Interviewer: The target is an acyltransferase from Micrococcales, possibly a single domain of it: MHVLAGLQLSGHADVVLGEGVFVNVDCFIDAQADVTIGDHVSLGDHVRLISSTHRDGSSRKRAGALTGRPVSIGSGTWIGSGTTVLPGVNVGAGCVIAAGSMVTEDCEPDSLYAGVPARLKRRLT

The starting design is a 67-residue minibinder: DKKVNLREYLLKAMESKIKRELDPDVDLSKSFLTFIFDEDDIYLIIRTPDGEVVEIRIGREDFEIIQ

Here is the predicted structure of the unmutated complex.
């Protein structure tokens, strides 16, 4: 694996990386729950993989009990610069996630996703 | 399988430095651990339950699978 400067790894759960993973500068991985990264995944700079969240609370305090939902990135996926992947998301294999995206739901494999929130833009071959 | 549990790999590599630099009475399972990758070094920042902060540094050259 190749990890450039600035990666911060927090949390107590497992962080499992496959073969040939590239992590560009200033990424952040929050492992409140397991984070799994497949083979030949490339993370652009300033990518955030976030597994921590809170249960829904009342209007008196919206951030309820701290909890974790695992994150997975399928093999061969390219996550563009400045993208955030939210808790519980599974990004399929062979995806391209455009720079600056906010990934709030699972991504189908071999697909281009983009935006805030990220949406399917087209299939890839 | 060439998958790596990165947290376990780093803790194993730092094990002897942790034993030398951390008070033996500190319970790591109750501490907050953060790894920070710099250009030449990897840092482990340990926040103990009583609020102390311990910094442990190891050179990247000590890791075969991390560049």
């Amino acid at each position: 694996m190749h990890v450039l400067a600035g990666l911060q790894l927090s949390g107590h759960a497992d962080v499992v990386l496959g073969e040939g993973v590239f992590v560009n500068v200033d990424c952040f991985i929050d492992a409140q729950a397991d984070v799994t990264i497949g083979d030949h995944v490339s993370l652009g700079d300033h990518v955030r993989l976030i597994s921590s969240t809170h249960r829904d609370g009342s209007s008196r305090k919206r951030a309820g009990a701290l909890t974790g939902r695992p994150v997975s990135i399928g093999s061969g996926t390219w996550i563009g610069s400045g993208t955030t992947v939210l808790p519980g998301v599974n990004v399929g294999a062979g995806c391209v996630i455009a720079a600056g995206s906010m990934v709030t739901e699972d991504c189908e494999p071999d697909s281009l996703y983009a935006g805030v929130p990220a949406r399917l833009k087209r299939r890839l071959t | 399988d060439k998958k790596v549990n990165l947290r376990e790999y780093l803790l194993k590599a730092m094990e002897s430095k942790i034993k030398r630099e951390l008070d033996p009475d500190v319970d790591l399972s109750k501490s907050f651990l953060t790894f920070i990758f710099d250009e030449d070094d990897i840092y482990l920042i340990i926040r103990t339950p009583d609020g102390e902060v311990v910094e442990i540094r190891i050179g990247r050259e000590d890791f075969e699978i991390i560049q």

Where do they meet?

Designer: Along the target's N-terminal strands and loops. The binder's first strand pairs with target Gly6 to Leu9, its opening loop and first helix lie against target Gly11 to Leu17, and its tail follows target Met1 to Val3. All structures and binding effects here are computed, not measured. Each mutant is compared with the incumbent, the best binder so far.

Interviewer: Binder Ile65, in the tail, shares a backbone hydrogen bond with target Met1. True or false: Ile65Val weakens predicted binding.

Designer: False; it barely shifts, and the incumbent stays. Valine keeps the bond, which needs only the main chain, so the missing carbon seems dispensable.

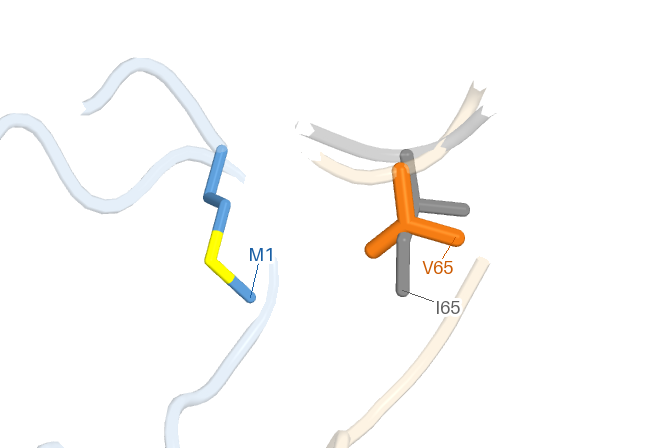
Ile65Val beside target Met1, with the old side chain gray, the new one orange and target residues blue. Here and below, any dashes link polar atoms that lie close in one sampled model; a bond that most other predictions lack is treated as absent in the text.

Interviewer: Binder Glu8, in the first helix, has no steady target contact. Is Glu8Tyr a gain or a loss?

Designer: Seemingly neither; a predicted wash, and it isn't kept. Tyrosine finds no partner either. Binder Gln67 loses its packing against target His2, apparently at little cost.

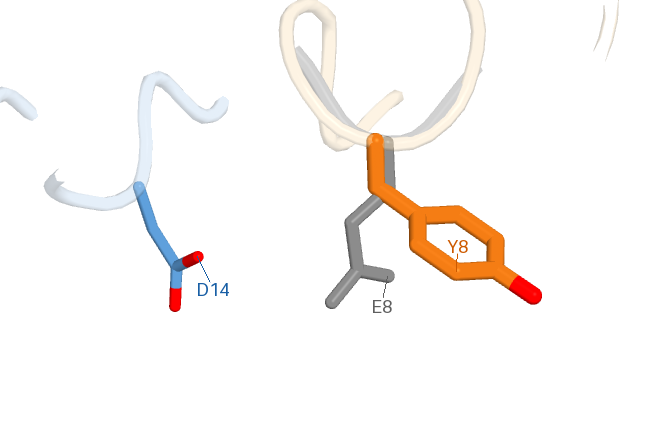
Glu8Tyr near target Asp14.

Interviewer: Binder Arg60, in a loop, hydrogen-bonds to the backbone of target Val3, and Ile65 to that of target Met1. What is the net effect of Arg60Ala/Ile65Ala?

Designer: A large predicted loss. Neither alanine holds a steady contact, and binder Gln67 loses its backbone bond to target Val3. The tail probably loosens, though I can't divide the blame between the substitutions.

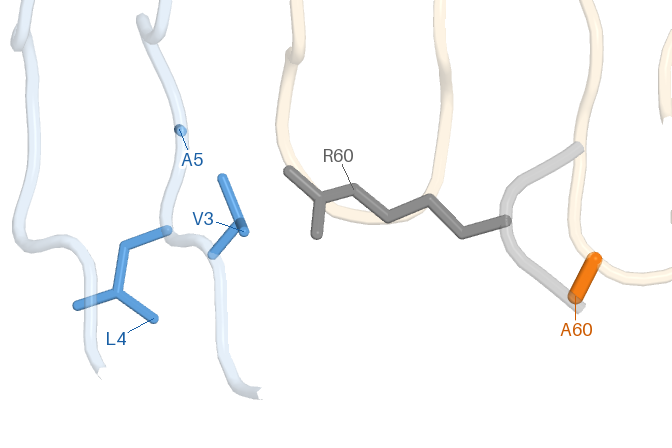
Arg60Ala with target Val3, Leu4 and Ala5.

Interviewer: Does Arg60Lys alone, at that same contact with target Val3, make the association less stable?

Designer: Yes, the modelled association is less stable. Lysine only grazes target Val3 and Leu4. Binder Ile66 loses its packing on target Val3, and binder Gln67 both its backbone bonds. Charge alone evidently isn't enough: arginine's reach and broad hydrogen-bonding head may help secure the tail.

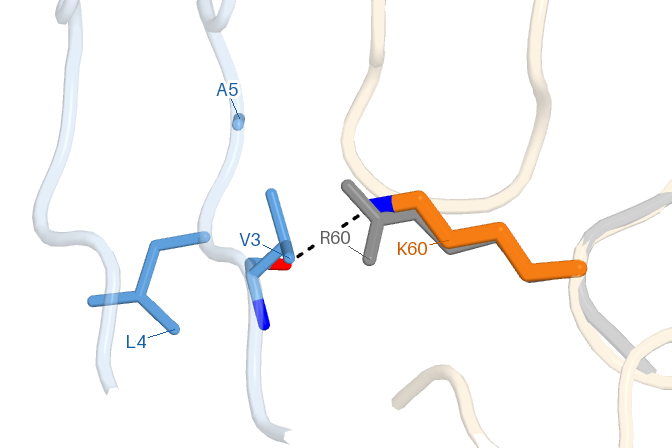
Arg60Lys with target Val3, Leu4 and Ala5.

Interviewer: Binder Phe37, on the first strand, packs against target Val3 and Leu7 and shares backbone bonds with target Gly6 and Leu7. Binder Glu8 has no steady partner. Say whether Glu8Asp/Phe37Gln raises binding.

Designer: It doesn't; predicted binding falls sharply, and the binder has no reliable placement. I suspect the polar glutamine, which replaces a ring lying against hydrophobic side chains, but aspartate could also unsettle the helix.

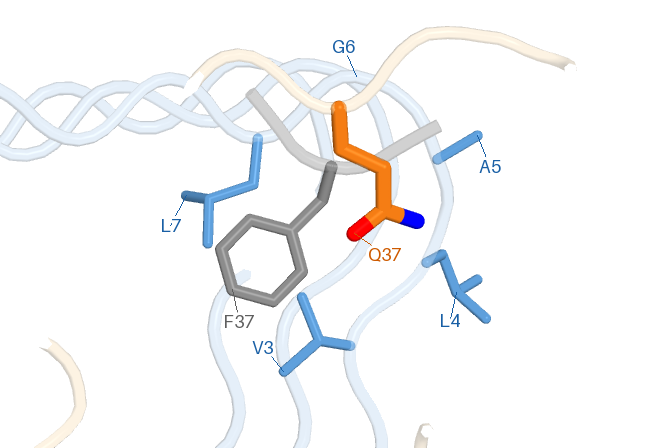
Phe37Gln with target Val3 to Leu7.

Interviewer: Binder Arg7, in the first helix, bonds to the backbone of target Gly11 and rests against target His12. Binder Leu33, on the first strand, skims target Leu9 to Gly11. With Arg7Gln/Leu33Gly, would binding get stronger?

Designer: No, it is expected to weaken. Glutamine keeps the bond to target Gly11 but packs on target Leu9 instead of His12, while glycine makes only glancing contact. The lost histidine packing or a floppier strand could be responsible.

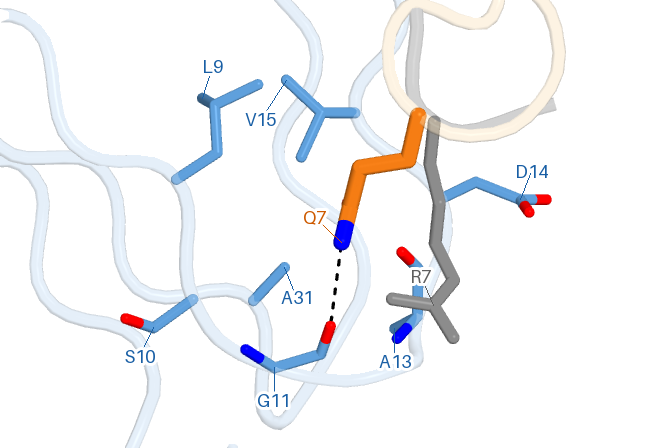
Arg7Gln with target Leu9 to Gly11 and Ala13 to Val15.

Interviewer: Binder Glu39, in the loop after that strand, just brushes target Ala5. True or false: Glu39Asp makes a weaker binder.

Designer: False; predicted binding hardly moves. The shorter acid brushes the same alanine, so length seems unimportant here. The incumbent stays.

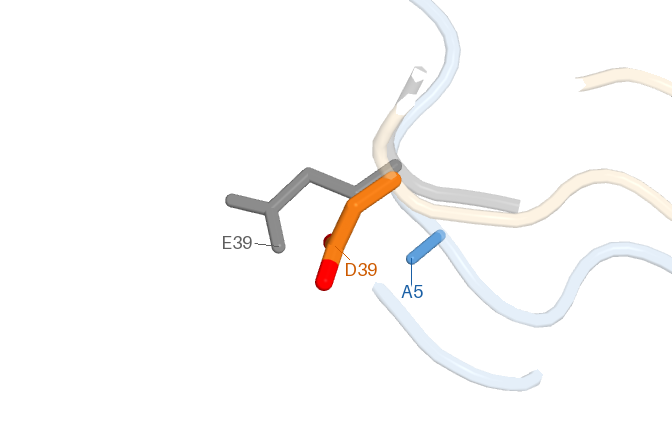
Glu39Asp beside target Ala5.

Interviewer: Binder Leu33 and Glu39 both touch the target only lightly. Is Leu33Ile/Glu39Phe a gain or a loss?

Designer: A wash in the prediction, so neither is kept. Isoleucine packs against target His12 and phenylalanine against target Ala5. These contacts may be too peripheral to matter; more touching needn't mean better binding.

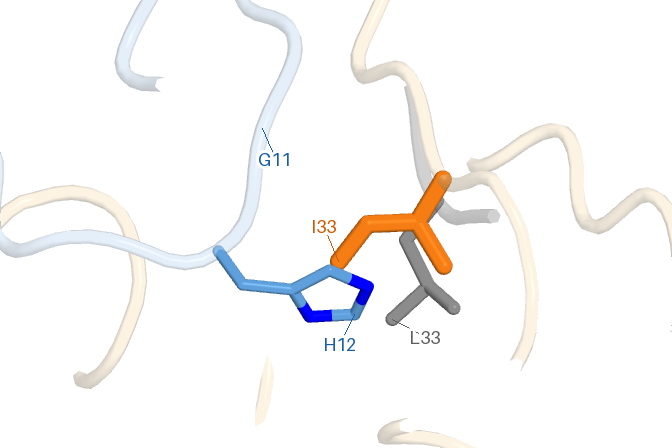
Leu33Ile with target Gly11 and His12.

Interviewer: Binder Phe35 meets target Leu9 through both side chain and backbone, and Phe37 covers target Val3 and Leu7. What is the net effect of Phe35Trp/Phe37Trp?

Designer: A heavy computed loss, with no dependable bound arrangement. Tryptophan is aromatic too, but two larger rings together may crowd the paired strands. Either could be the main cause.

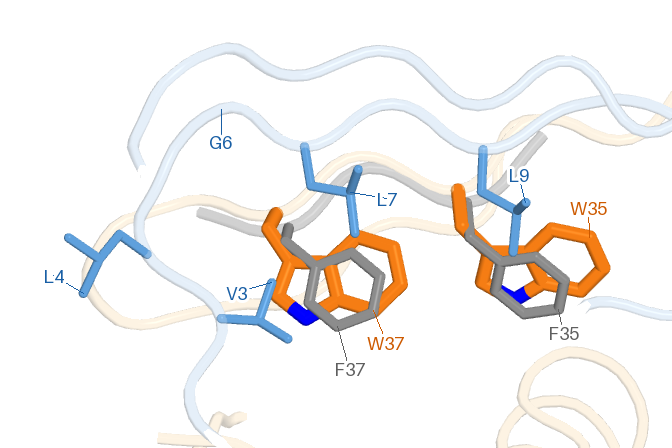
Phe35Trp/Phe37Trp with target Val3, Leu4, Gly6, Leu7 and Leu9.

Interviewer: Back at binder Glu39, on the fringe of target Ala5, does Glu39Asn make the association less stable?

Designer: No, predicted stability is about the same, and it isn't adopted. Asparagine makes the same faint contact, suggesting the charge is dispensable too.

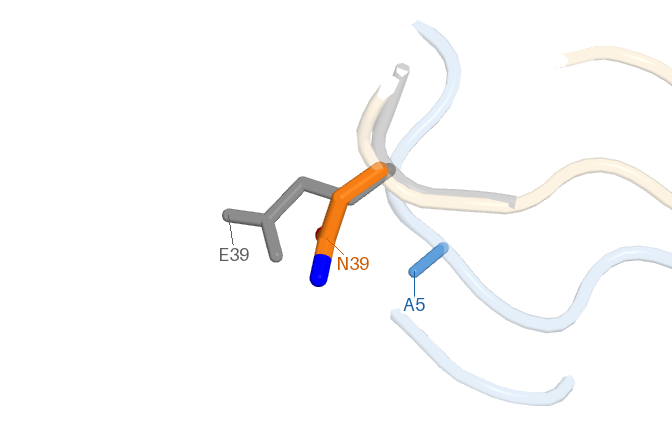
Glu39Asn beside target Ala5.

Interviewer: Binder Asp1 has no steady partner, and binder Asp38, in the loop after the first strand, grazes target Ala5. Say whether Asp1Ser/Asp38Thr raises binding.

Designer: It does in the prediction, and this mutant becomes the incumbent. Serine packs against target Glu19 and hydrogen-bonds to target Asp39, while threonine still only grazes target Ala5. Trading a negative charge for a hydroxyl plausibly lets the binder's tip approach those acids, though neither substitution is tested alone.

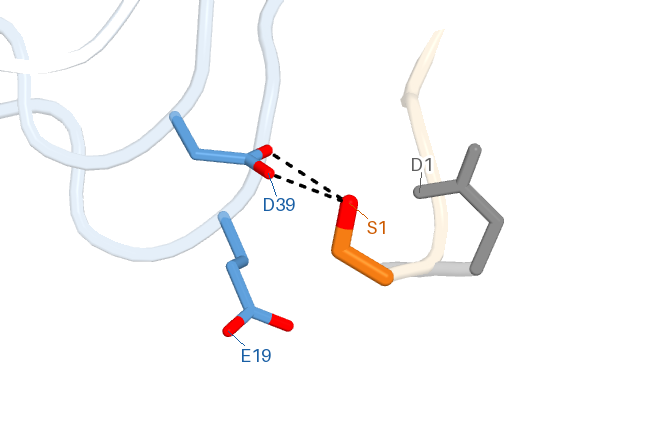
Asp1Ser with target Glu19 and Asp39, the old binder laid onto the new pose.

Interviewer: Binder Lys3, in the opening loop, lies against target Val16. Binder Ser31, in the loop before the first strand, has a backbone hydrogen bond to target His12. Would Lys3Ser/Ser31Met strengthen binding?

Designer: No, it is expected to stay about level, so the incumbent holds. The new serine only skims target Val16 to Gly18, and methionine has no steady contact. Both substitutions could be harmless, or their effects could cancel.

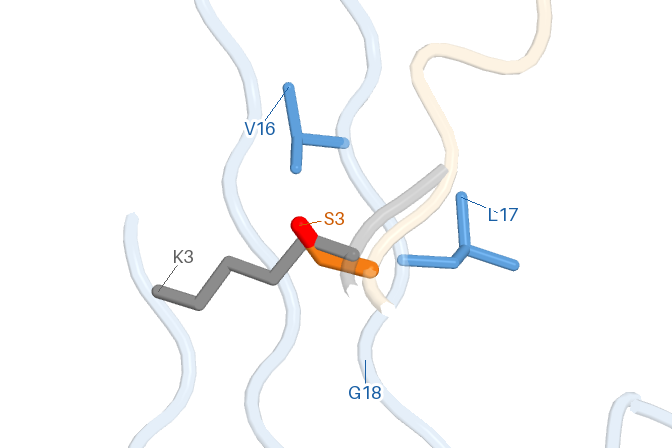
Lys3Ser with target Val16, Leu17 and Gly18.

Interviewer: Binder Phe35 packs on target Leu9 and pairs with its backbone. True or false: Phe35Asp makes a weaker binder.

Designer: True, much weaker by prediction, and no trustworthy pose remains. This single substitution shows that the position matters. Aspartate probably fails by removing hydrophobic packing and putting a charge against leucine; it is also a poor strand former.

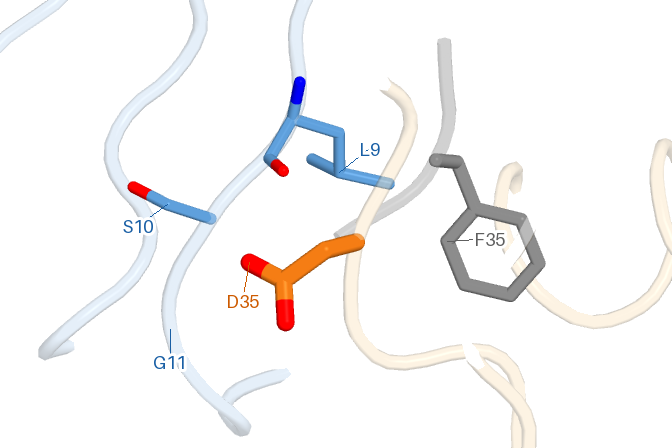
Phe35Asp with target Leu9, Ser10 and Gly11.

Interviewer: Binder Lys2 lightly touches target Leu17 to Glu19. Is Lys2Phe a gain or a loss?

Designer: Neither, as modelled, and lysine stays. A backbone bond to target Glu19 appears, but the ring finds no steady packing, which may be why nothing is gained.

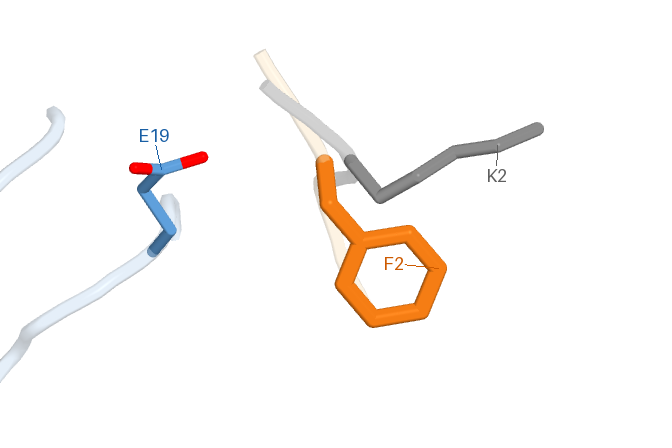
Lys2Phe beside target Glu19.

Interviewer: Binder Glu39 still brushes target Ala5, and binder Val53, on the third strand, has no steady target contact. What is the net effect of Glu39Asp/Val53Ile?

Designer: No net effect is predicted, so neither goes forward. Both are conservative substitutions, and their contacts are unchanged.

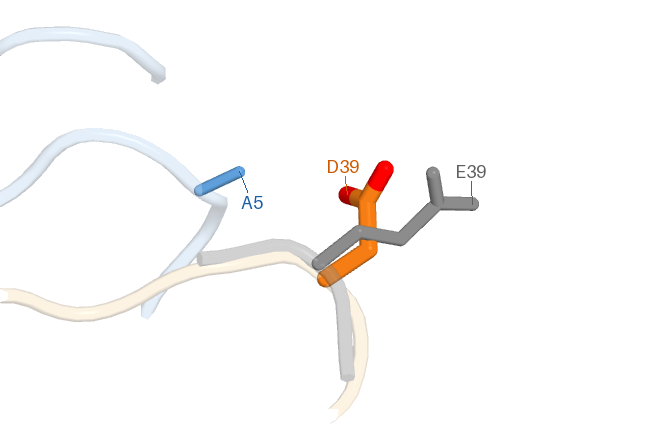
Glu39Asp beside target Ala5.

Interviewer: Binder Val4 packs on target Met1 and shares a backbone bond with target Leu17, while Arg7 holds target Gly11 and His12. Does Val4Ala/Arg7Lys make the association less stable?

Designer: Yes, far less stable in the prediction. Alanine keeps the backbone bond but loses target Met1. Lysine bonds to the backbone of target Ser10 and Gly11 but leaves His12. Binder Leu6 and Phe63 now reach target Met1, while binder Ile65 loses its bond there. Both shorter side chains give up packing, so either may contribute.

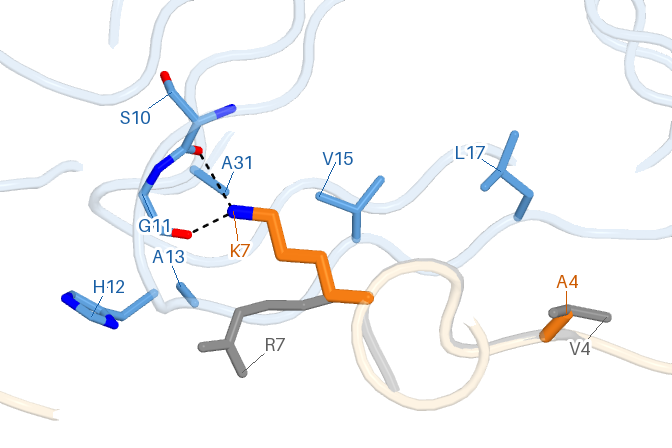
Val4Ala/Arg7Lys with target Ser10 to Ala13, Val15 and Leu17.

Interviewer: Take binder Ser31 again, with its backbone bond to target His12. Say whether Ser31Met alone raises binding.

Designer: It does; predicted binding improves, giving a new incumbent. Methionine itself hardly touches target Gly11 and His12. But binder Phe32 now packs on target Ser10 and Gly11, and binder Leu33 gains a backbone bond to target Gly11. I infer that the loop resettles and extends the strand pairing. Lys3Ser may have masked or prevented this earlier.

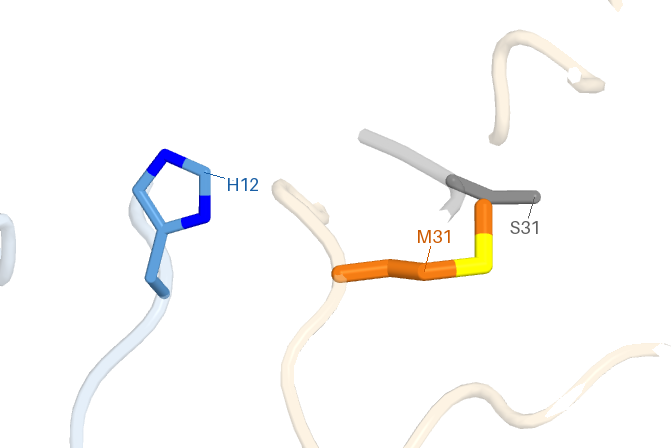
Ser31Met beside target His12, the old binder laid onto the new pose.

Interviewer: Binder Leu6, in the first helix, packs against target Leu9 and Leu17 and shares a backbone bond with target Val15. Would Leu6Asn strengthen binding?

Designer: No, it is predicted to weaken greatly. Asparagine keeps that bond, still touches target Leu17 and adds a bond to its backbone, but loses target Leu9. Binder Val4 also lets go of target Met1 and Leu17. New hydrogen bonds apparently can't replace a hydrophobic side chain between two leucines.

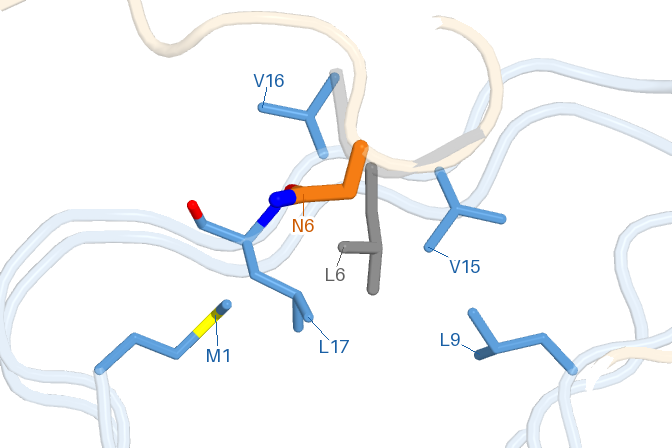
Leu6Asn with target Met1, Leu9 and Val15 to Leu17.

Interviewer: Binder Arg7 contacts target Gly11 and His12, and Phe37 target Val3, Gly6 and Leu7. True or false: Arg7Glu/Phe37Trp makes a weaker binder.

Designer: True, by a wide predicted margin. Tryptophan keeps the old contacts and adds target Leu9. Glutamate leaves target Gly11 and His12 for Leu9 and Val15, and binder Phe32 loses its packing on target Ser10 and Gly11. That makes me suspect the charge reversal, but the larger ring isn't cleared.

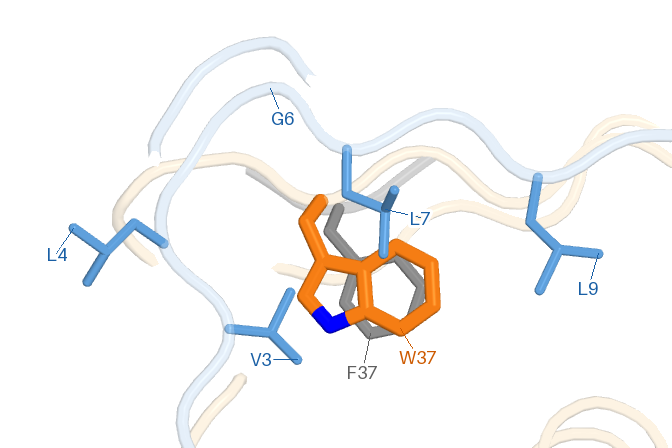
Phe37Trp with target Val3, Leu4, Gly6, Leu7 and Leu9.

Interviewer: Which design is best overall?

Designer: The one carrying Asp1Ser/Ser31Met/Asp38Thr, which is predicted to bind better than the start and has a confidently modelled interface: SKKVNLREYLLKAMESKIKRELDPDVDLSKMFLTFIFTEDDIYLIIRTPDGEVVEIRIGREDFEIIQ

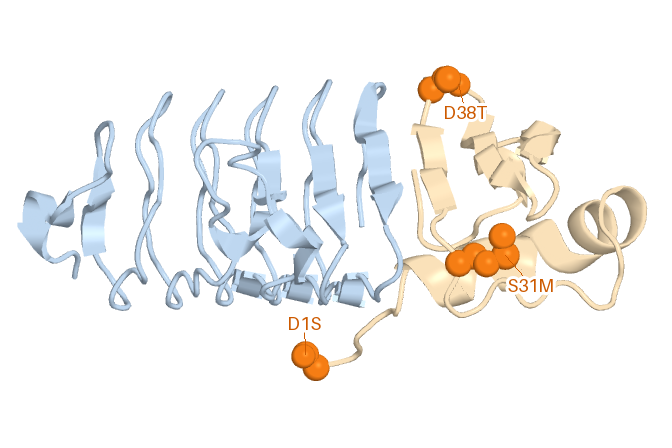
The whole final complex, target pale blue and binder pale orange, with side chains that differ from the start as orange spheres.

Interviewer: What does this target want from a binder?

Designer: The predictions favor a strand paired with target Gly6 to Gly11, backed by hydrophobic side chains. Binder Phe35 and Leu6 cover target Leu9, Leu6 also reaches target Leu17, and binder Phe37 covers target Val3 and Leu7. Binder Val4 and Ile66 pack on target Met1. The evidence is cleanest for Phe35 and Leu6, each substituted alone.

They also favor arginine at binder position 60, bonded to the backbone of target Val3, and probably at position 7, beside target Gly11 and His12, although that one only ever changes in pairs. The gains come at the edges: methionine at binder position 31, seemingly acting through its neighbors, and serine at 1 together with threonine at 38. Binder positions 2, 8 and 39 tolerate varied side chains without predicted benefit.

They argue against polar or charged residues in the hydrophobic patch, tryptophan in place of both phenylalanines, and assuming that lysine can stand in for arginine.